The starting design is an 88-residue minibinder modelled against Cmr5, a bacterial protein of the CRISPR type III-B system. Structures and outcomes alike are computed, not measured, with each change's effect inferred from the predicted interface.

Target sequence: MMPNIKTLQVIEQQWLDRVVELAEQTMRSSKVYGKQCKDNHWSLKKECPECRAKTSDILQRAQLSNLQNLANSSDSVKALELFIRYQMGRKEGKGWRYTGNSDSSFGSKVIEDFNQLGKWSEQIARDSGESNPKSVHLWLIRLYCGFLSRWFVALKGGEEEVEAVEEE

Starting design: NNVAEGFTAEELVDLFRRVSRTLIEYNDNDKFIAKAVKEKAVMFIRAAGLNPDVLRAIRSIIFEQFKENGVSESLAEEVWQETLKAIQ

Predicted starting complex, target first:
Amino acid sequence: MMPNIKTLQVIEQQWLDRVVELAEQTMRSSKVYGKQCKDNHWSLKKECPECRAKTSDILQRAQLSNLQNLANSSDSVKALELFIRYQMGRKEGKGWRYTGNSDSSFGSKVIEDFNQLGKWSEQIARDSGESNPKSVHLWLIRLYCGFLSRWFVALKGGEEEVEAVEEE
Amino acid sequence: NNVAEGFTAEELVDLFRRVSRTLIEYNDNDKFIAKAVKEKAVMFIRAAGLNPDVLRAIRSIIFEQFKENGVSESLAEEVWQETLKAIQ
Repeated sequence: MMPNIKTLQVIEQQWLDRVVELAEQTMRSSKVYGKQCKDNHWSLKKECPECRAKTSDILQRAQLSNLQNLANSSDSVKALELFIRYQMGRKEGKGWRYTGNSDSSFGSKVIEDFNQLGKWSEQIARDSGESNPKSVHLWLIRLYCGFLSRWFVALKGGEEEVEAVEEE
Repeated sequence: NNVAEGFTAEELVDLFRRVSRTLIEYNDNDKFIAKAVKEKAVMFIRAAGLNPDVLRAIRSIIFEQFKENGVSESLAEEVWQETLKAIQ
């Protein structure tokens, strides 16, 4: 299921930045790129600065790769949403359940973003003359998953000062 | 709705270059990259009415972008052969 050429042009010229920024906002607010000690202190360090306990990754990069691979091979938005909810229910799903700076979990925020992409896909389809908005929606989700993975790496390696953000 | 949809050959090549770059840069799976790039190459060549200049340019872009991104030349050749097969 693939958007027509005009739709691809509209996305590349007018929407790419918005999808990048949506992924950025979710990654920054969720903080899943970071680490957590046994007392749930967030940091980027292997040893917690507050309690000196060993830290571990909140989310593994592979978990985002799995989502991207599924998005690239699936024609069902509902199946993608179910995958995320399933991950949230698993023992290994702690990263998907992690809330960071918000009242909602990372998994729930990603699903919410899928819905936002759905709204944008309808506007894009109208603007470009695309007959099937679902093809646009899936295309945007696939782009978004790729951007989400890239923001994860960027923020983890960029060493951003999260403690300064939390004091605000 | 015509084959080019109001796109010149140059506009089709330029758009293909941008779309394929995005696919390659934001995906880590070479098998998916190869499949997706082939699908877009077929779409754009057909939109150009099998214009040989467009076909040549798209081939050049595929080989260039795969090389730039560490995707093997043999995979680029496979993608190109599958593209040629599909547009027959």

The binder meets the target with two helices and nearby loops. Binder Phe7, Leu12, Lys40, Met43 and Phe44 gather around the target's N-terminal stretch, including Met2, Ile5 and Leu8. The end of the binder's first helix and the following loop reach target Gln68, Asn72, Phe147 and Arg150. Each candidate changes the binder and is compared with the parent sequence, the best design so far.

Q: Binder Leu12, in the first helix, touches target Ile5, and loop residue Asp28 forms a salt bridge with target Arg150. Assume L12Y+D28Y is introduced. Is binding predicted to drop?

A: Yes, sharply. Tyr12 still meets Ile5, and Tyr28 lies against target Arg61 and Arg150, but the salt bridge disappears, as does binder Phe7's contact with target Lys6. Losing the charge pair may matter, though either change could be responsible.

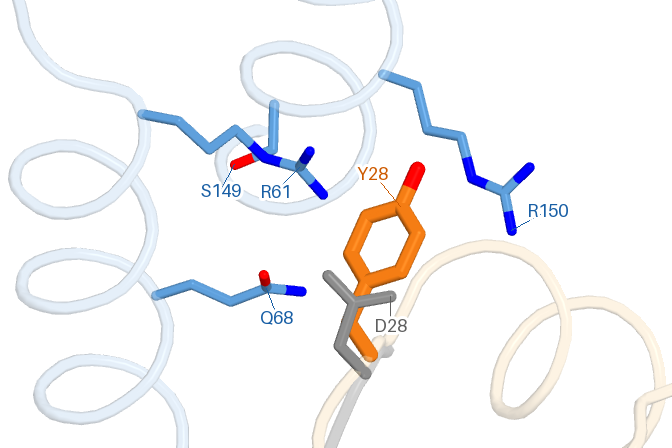
D28Y near target Arg61, Gln68 and Arg150, with the old side chain gray, the new one orange and target residues blue. Only one of the repeated predictions is pictured each time, with dashes for its possible hydrogen bonds; the text follows the consensus of the predictions, so the two can differ.

Q: In the binder's second helix, Phe32 rests on target Asn72, and Phe44 on target Ile5 and Leu8. If F32L+F44M is the only difference from the parent sequence, does predicted binding remain the same?

A: No, it decreases. Leu32 keeps Asn72, while Met44 keeps only Ile5. Binder Leu15 picks up Leu8, and Asp28 pairs with target Arg61. One or both aromatic rings may fit better than their replacements.

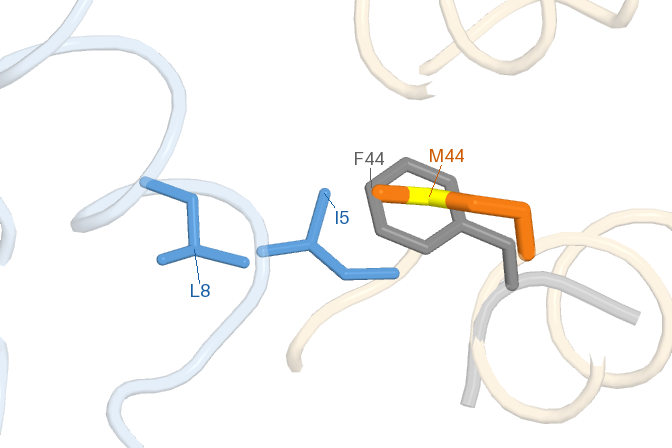
F44M beside target Ile5 and Leu8.

Q: Binder Tyr26, ending the first helix, contacts target Phe147 and Arg150 and makes a backbone hydrogen bond to target Gln68. Phe32 touches target Asn72. What is the expected effect of Y26L+F32S?

A: Much weaker binding is expected. Leu26 keeps the backbone bond and meets target Leu143, Gly146 and Phe147, but Ser32 finds no lasting partner. The binder also loses Asp28's salt bridge, Thr22's hydrogen bond to target Glu12 and Glu39's contact with target Met2. Shrinking both side chains may unsettle the wider interface.

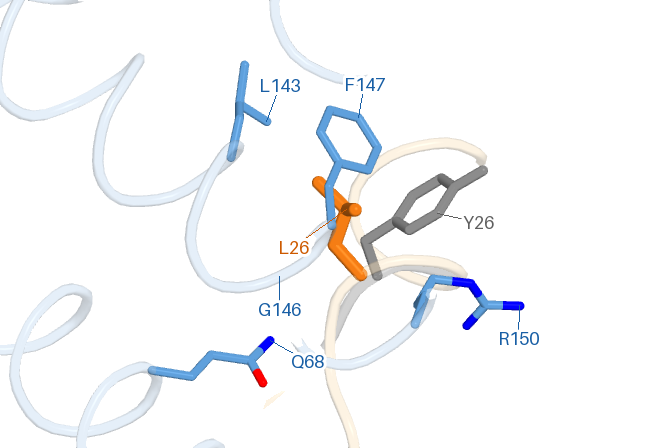
Y26L among target Gln68, Leu143, Gly146, Phe147 and Arg150.

Q: Binder Asp28 pairs with target Arg150. What is your best estimate: does D28K strengthen, weaken or preserve binding?

A: It weakens binding greatly, by this estimate. Lys28 puts a positive charge near target Arg61, so repulsion probably replaces attraction.

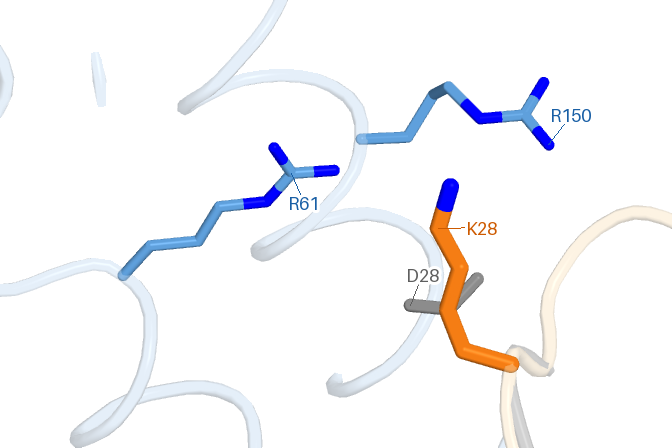
D28K with target Arg61 and Arg150.

Q: D28F swaps that same salt-bridging aspartate for an uncharged ring. In which direction does it push predicted binding?

A: Steeply downward. Phe28 settles against target Gln68, which apparently cannot compensate for the lost bridge. Avoiding a positive charge seems not to be enough here.

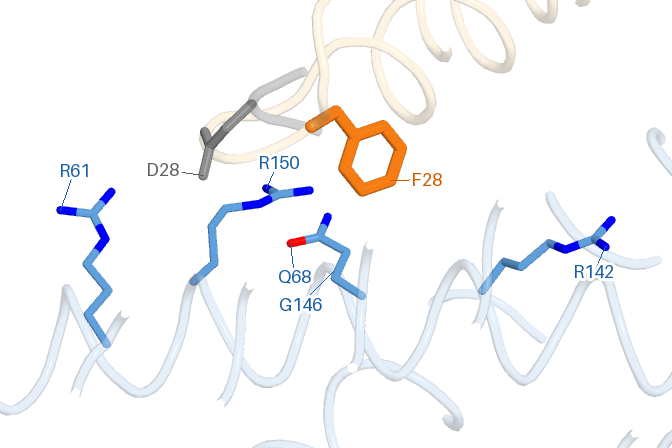
D28F near target Arg61, Gln68 and Arg150.

Q: Binder Glu25, in the first helix, makes a backbone hydrogen bond to target Arg150, and Ala47, in the second, grazes target Ile5. Is the E25P+A47M variant predicted to lose grip?

A: Yes, its modelled grip loosens drastically. The binder cannot be placed reliably, so contacts offer no explanation. Proline could distort the helix, or methionine could crowd the interface.

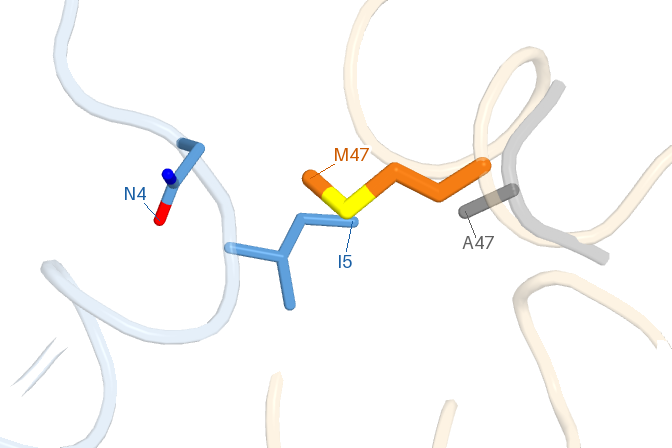
A47M near target Asn4 and Ile5, with the variant laid onto the parent's pose.

Q: Assume F44M is introduced alone, replacing the binder ring that touches target Ile5 and Leu8. Is binding predicted to drop?

A: No, it stays about level, and the parent is kept. Met44 touches only Ile5, and binder Asp28 gains a salt bridge to target Arg61. A flexible hydrophobic side chain seems adequate, which points toward F32L in the earlier pair's decline.

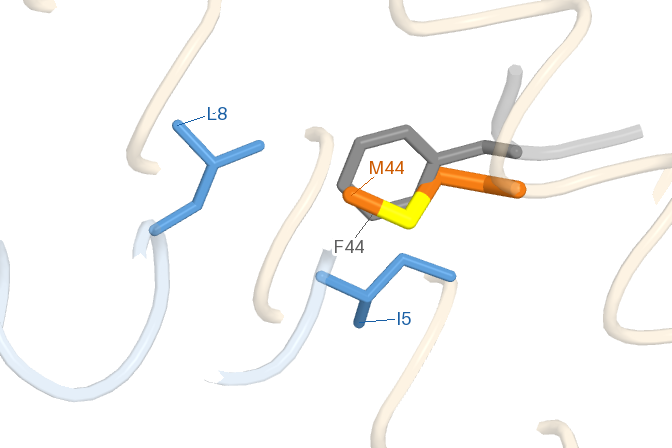
F44M against target Ile5 and Leu8.

Q: If D28P, replacing the binder loop's partner for target Arg150, is the only difference, does predicted binding remain the same?

A: No, it decreases greatly. Pro28 touches target Gln68 but cannot form a salt bridge. Proline may also constrain the loop, but missing negative charge is common to every replacement so far.

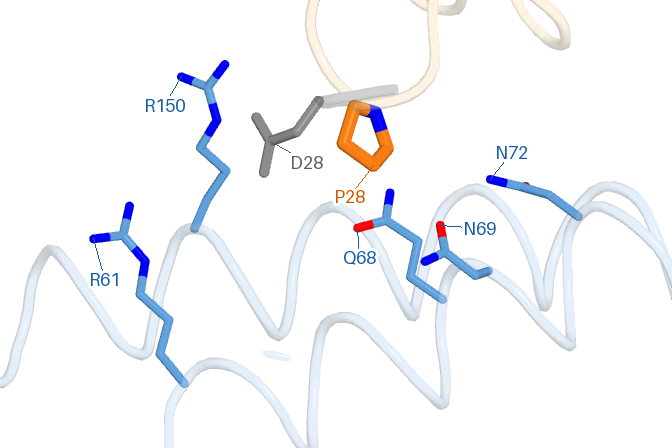
D28P near target Gln68, Asn69, Asn72 and Arg150.

Q: Binder Asn27, in the same loop, hydrogen-bonds to target Asn72. What is the expected effect of N27Y?

A: It is expected to diminish binding severely. Tyr27 leans on Asn72 without the hydrogen bond, and binder Tyr26 loses its backbone bond to target Gln68. Although binder Asp28 gains target Arg61 and Phe32 gains target Asn69, the bulky ring probably disrupts a close polar fit.

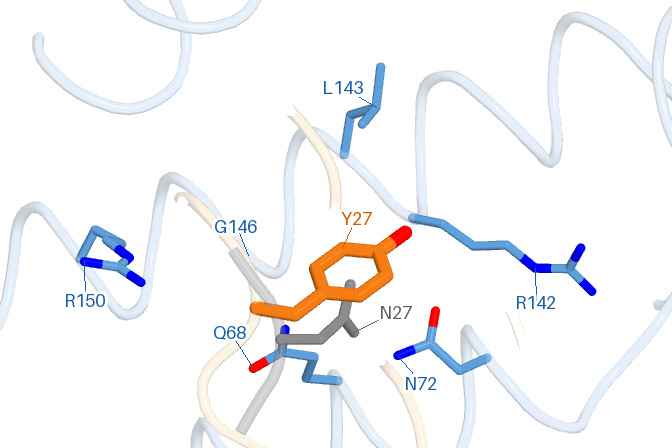
N27Y near target Gln68, Asn72 and Arg142.

Q: Binder Leu15, in the first helix, touches target Gln9, while Tyr26 meets target Gln68, Phe147 and Arg150. By your estimate, does L15E+Y26M strengthen, weaken or preserve binding?

A: The estimate is a large weakening, with no trustworthy binding arrangement to inspect. Glu15 might be repelled by target Glu12, or Tyr26's ring might be missed. The effects cannot be separated.

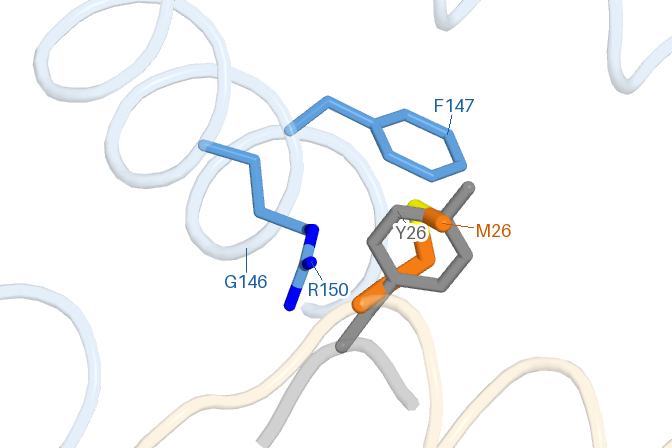
Y26M near target Gly146, Phe147 and Arg150.

Q: Binder loop residue Asn29 only brushes target Asn69, and Asp30, starting the second helix, has no consistent target contact. In which direction does N29Q+D30P push predicted binding?

A: Upward, and this candidate becomes the parent sequence. Gln29 hydrogen-bonds to target Asn72, and binder Asp28 adds a backbone bond to target Gln68. Pro30 makes no lasting contact. Glutamine's longer reach may help, and proline often suits a helix's first turn, but neither is tested alone.

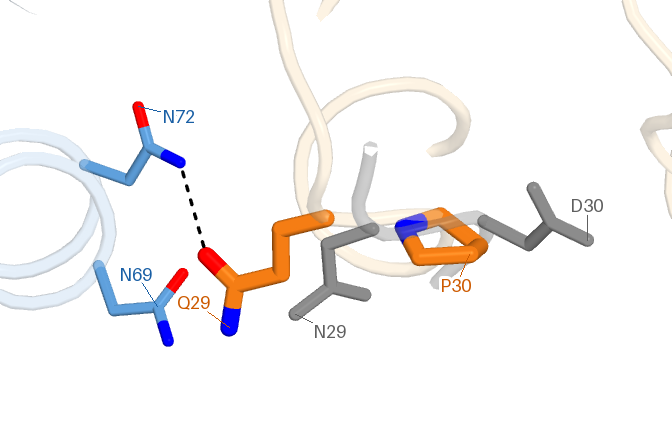
N29Q+D30P near target Asn69 and Asn72.

Q: In the new parent, binder Phe32 touches target Asn72 and Arg142. Is an F32W variant predicted to lose grip?

A: Yes, its modelled grip loosens. Trp32 hydrogen-bonds to Asn72's backbone but leaves Arg142. Binder Leu23 and Gln29 gain target Trp139 and Asn69, respectively, while binder Val19, Thr22 and Asp28 lose target Leu8, Leu16 and Gln68. In this parent, the larger ring seems to shift the fit.

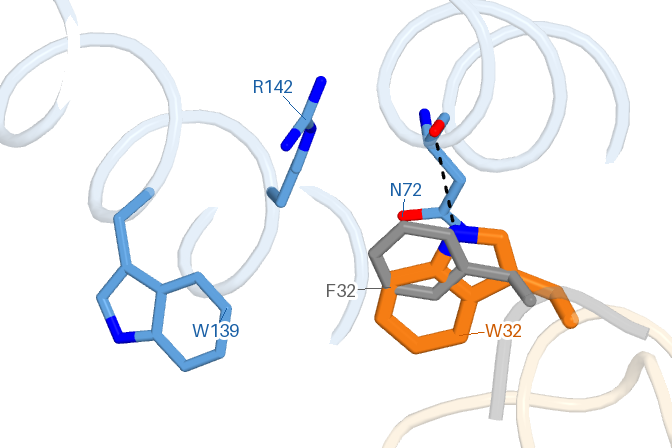
F32W near target Asn72, Trp139 and Arg142.

Q: Assume F32I instead replaces the ring lying on target Asn72 and Arg142. Is binding predicted to drop?

A: Yes, by a wide margin. Ile32 touches target Asn69 and Asn72 but not Arg142. Binder Leu23 gains target Trp139, yet Val19 loses target Leu8, and Asp28 loses both its salt bridge and its backbone bond. A flat ring may support the neighbouring loop better than a branched side chain.

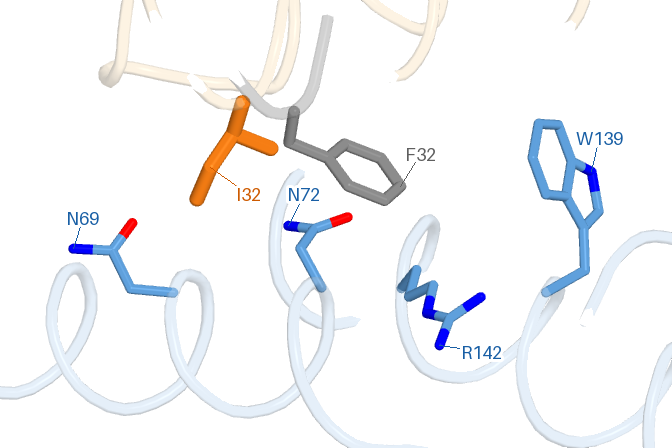
F32I near target Asn69, Asn72 and Arg142.

Q: Binder Lys40, in the second helix, lies against target Met2, Leu8 and Trp139. If K40L is the only difference, does predicted binding remain the same?

A: No, it increases, and K40L joins the parent sequence. Leu40 touches only Met2, while binder Leu23 now reaches Trp139. The likely benefit is removing a charge from hydrophobic surroundings, even though the shorter side chain touches less.

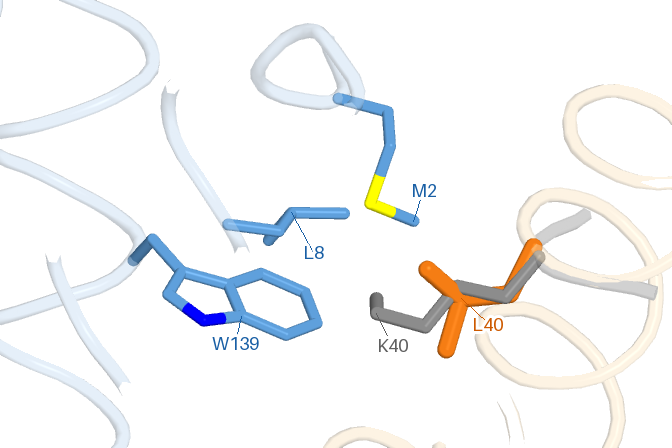
K40L beside target Met2, Leu8 and Trp139.

Q: Binder Asp28 now bonds with target Gln68 and Arg150, and Leu40 touches target Met2. What is the expected effect of D28N+L40K?

A: A large loss of binding is expected. Asn28 merely skims target Ser65, Gln68 and Asn69. Lys40 regains its former contacts, while binder Leu23 loses target Trp139 and Phe32 loses target Arg142. Both changes probably contribute: one undoes the last gain, and the other removes the loop's negative charge.

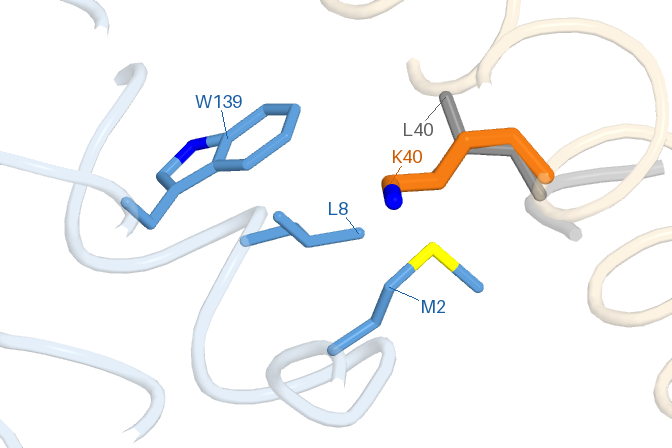
L40K beside target Met2, Leu8 and Trp139.

Q: Binder Glu5, in the N-terminal loop, has no regular target partner. By your estimate, does E5F strengthen, weaken or preserve binding?

A: It roughly preserves binding, by this estimate, and the parent stays. Phe5 finds no stable contact either, so this position probably contributes little.

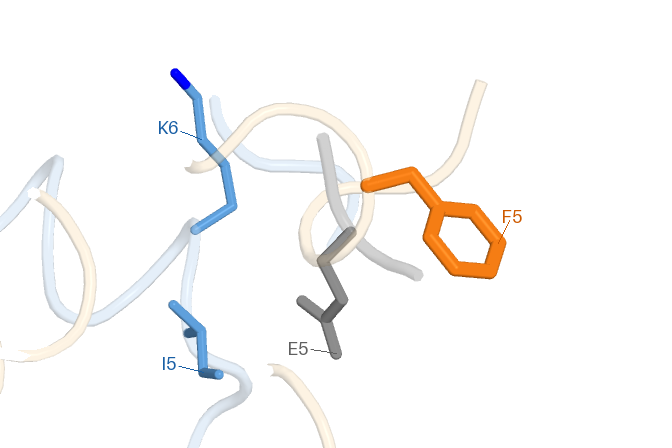
E5F near target Ile5 and Lys6.

Q: Binder loop residue Phe7 covers target Ile5, Lys6 and Gln9, and Val19, in the first helix, meets target Leu8 and Glu12. In which direction does F7V+V19R push predicted binding?

A: Far downward. The binder's placement becomes too uncertain to read contacts. Valine may cover too little surface, or arginine may be too large and charged to sit beside Leu8, despite the nearby Glu12.

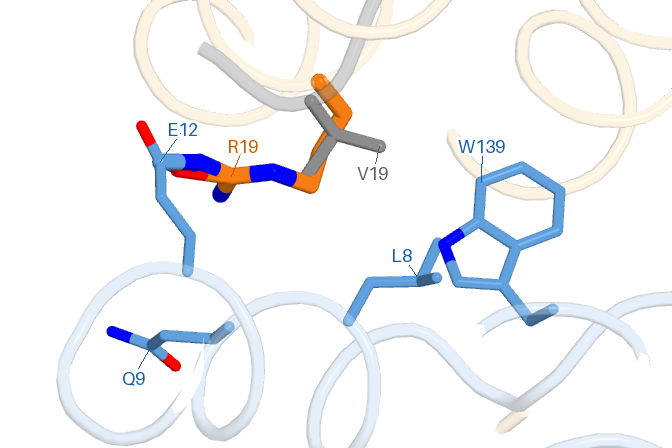
V19R near target Leu8, Gln9, Glu12 and Trp139.

Q: Binder Phe32 still touches target Asn72 and Arg142, and the parent now carries Leu40. Is F32W predicted to lose grip here?

A: No, its modelled grip stays about the same, and the parent is kept. Trp32 bonds to Asn72's backbone while retaining Arg142, and binder Asn27 gains contact with target Gln68. The parents in the two F32W candidates differ only at position 40, suggesting that tolerance for tryptophan depends on packing elsewhere.

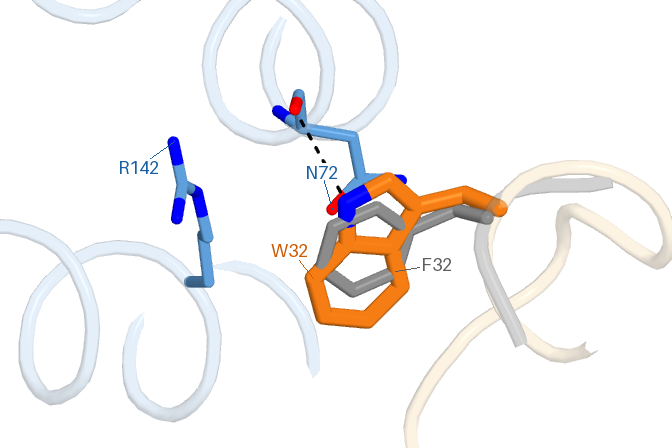
F32W with target Asn72 and Arg142.

The best design overall carries N29Q+D30P+K40L. It is predicted to bind far better than the starting design, with a confidently modelled interface.

Final design: NNVAEGFTAEELVDLFRRVSRTLIEYNDQPKFIAKAVKELAVMFIRAAGLNPDVLRAIRSIIFEQFKENGVSESLAEEVWQETLKAIQ

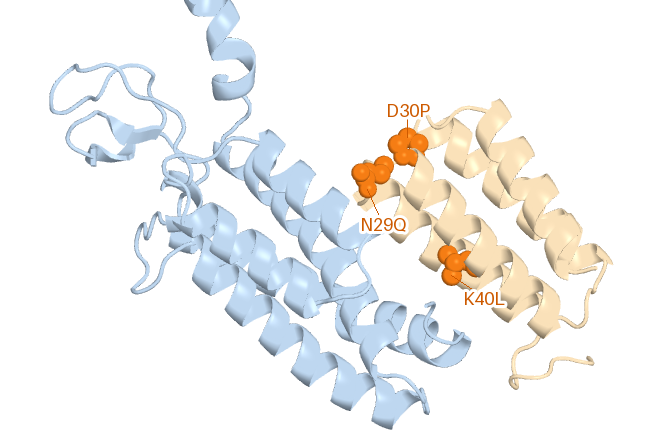
The final complex, with the target pale blue, the binder pale orange and side chains that differ from the start as orange spheres.

The predictions favor a binder that serves two kinds of target surface. Around target Met2, Ile5, Leu8 and Trp139, they favor hydrophobic side chains: binder Phe7, Leu12, Val19, Leu23, Met43, phenylalanine or methionine at 44, and leucine over lysine at 40. Along the first helix, binder Leu15 and Thr22 meet target Glu12, and Tyr26 rests on target Phe147 and Arg150. Several of these positions are changed only in pairs or not at all, so their individual needs remain uncertain.

Around target Gln68, Asn72 and Arg150, the predictions favor precise polar partners: binder Asp28 for the salt bridge, Asn27 for hydrogen bonding, and Gln29 together with Pro30. Position 32 does best with an aromatic ring, most dependably phenylalanine. The predictions argue against neutral or positive replacements at 28, a bulky ring at 27, small or branched residues at 32 and, more tentatively, proline at 25 or new charges at 15 and 19.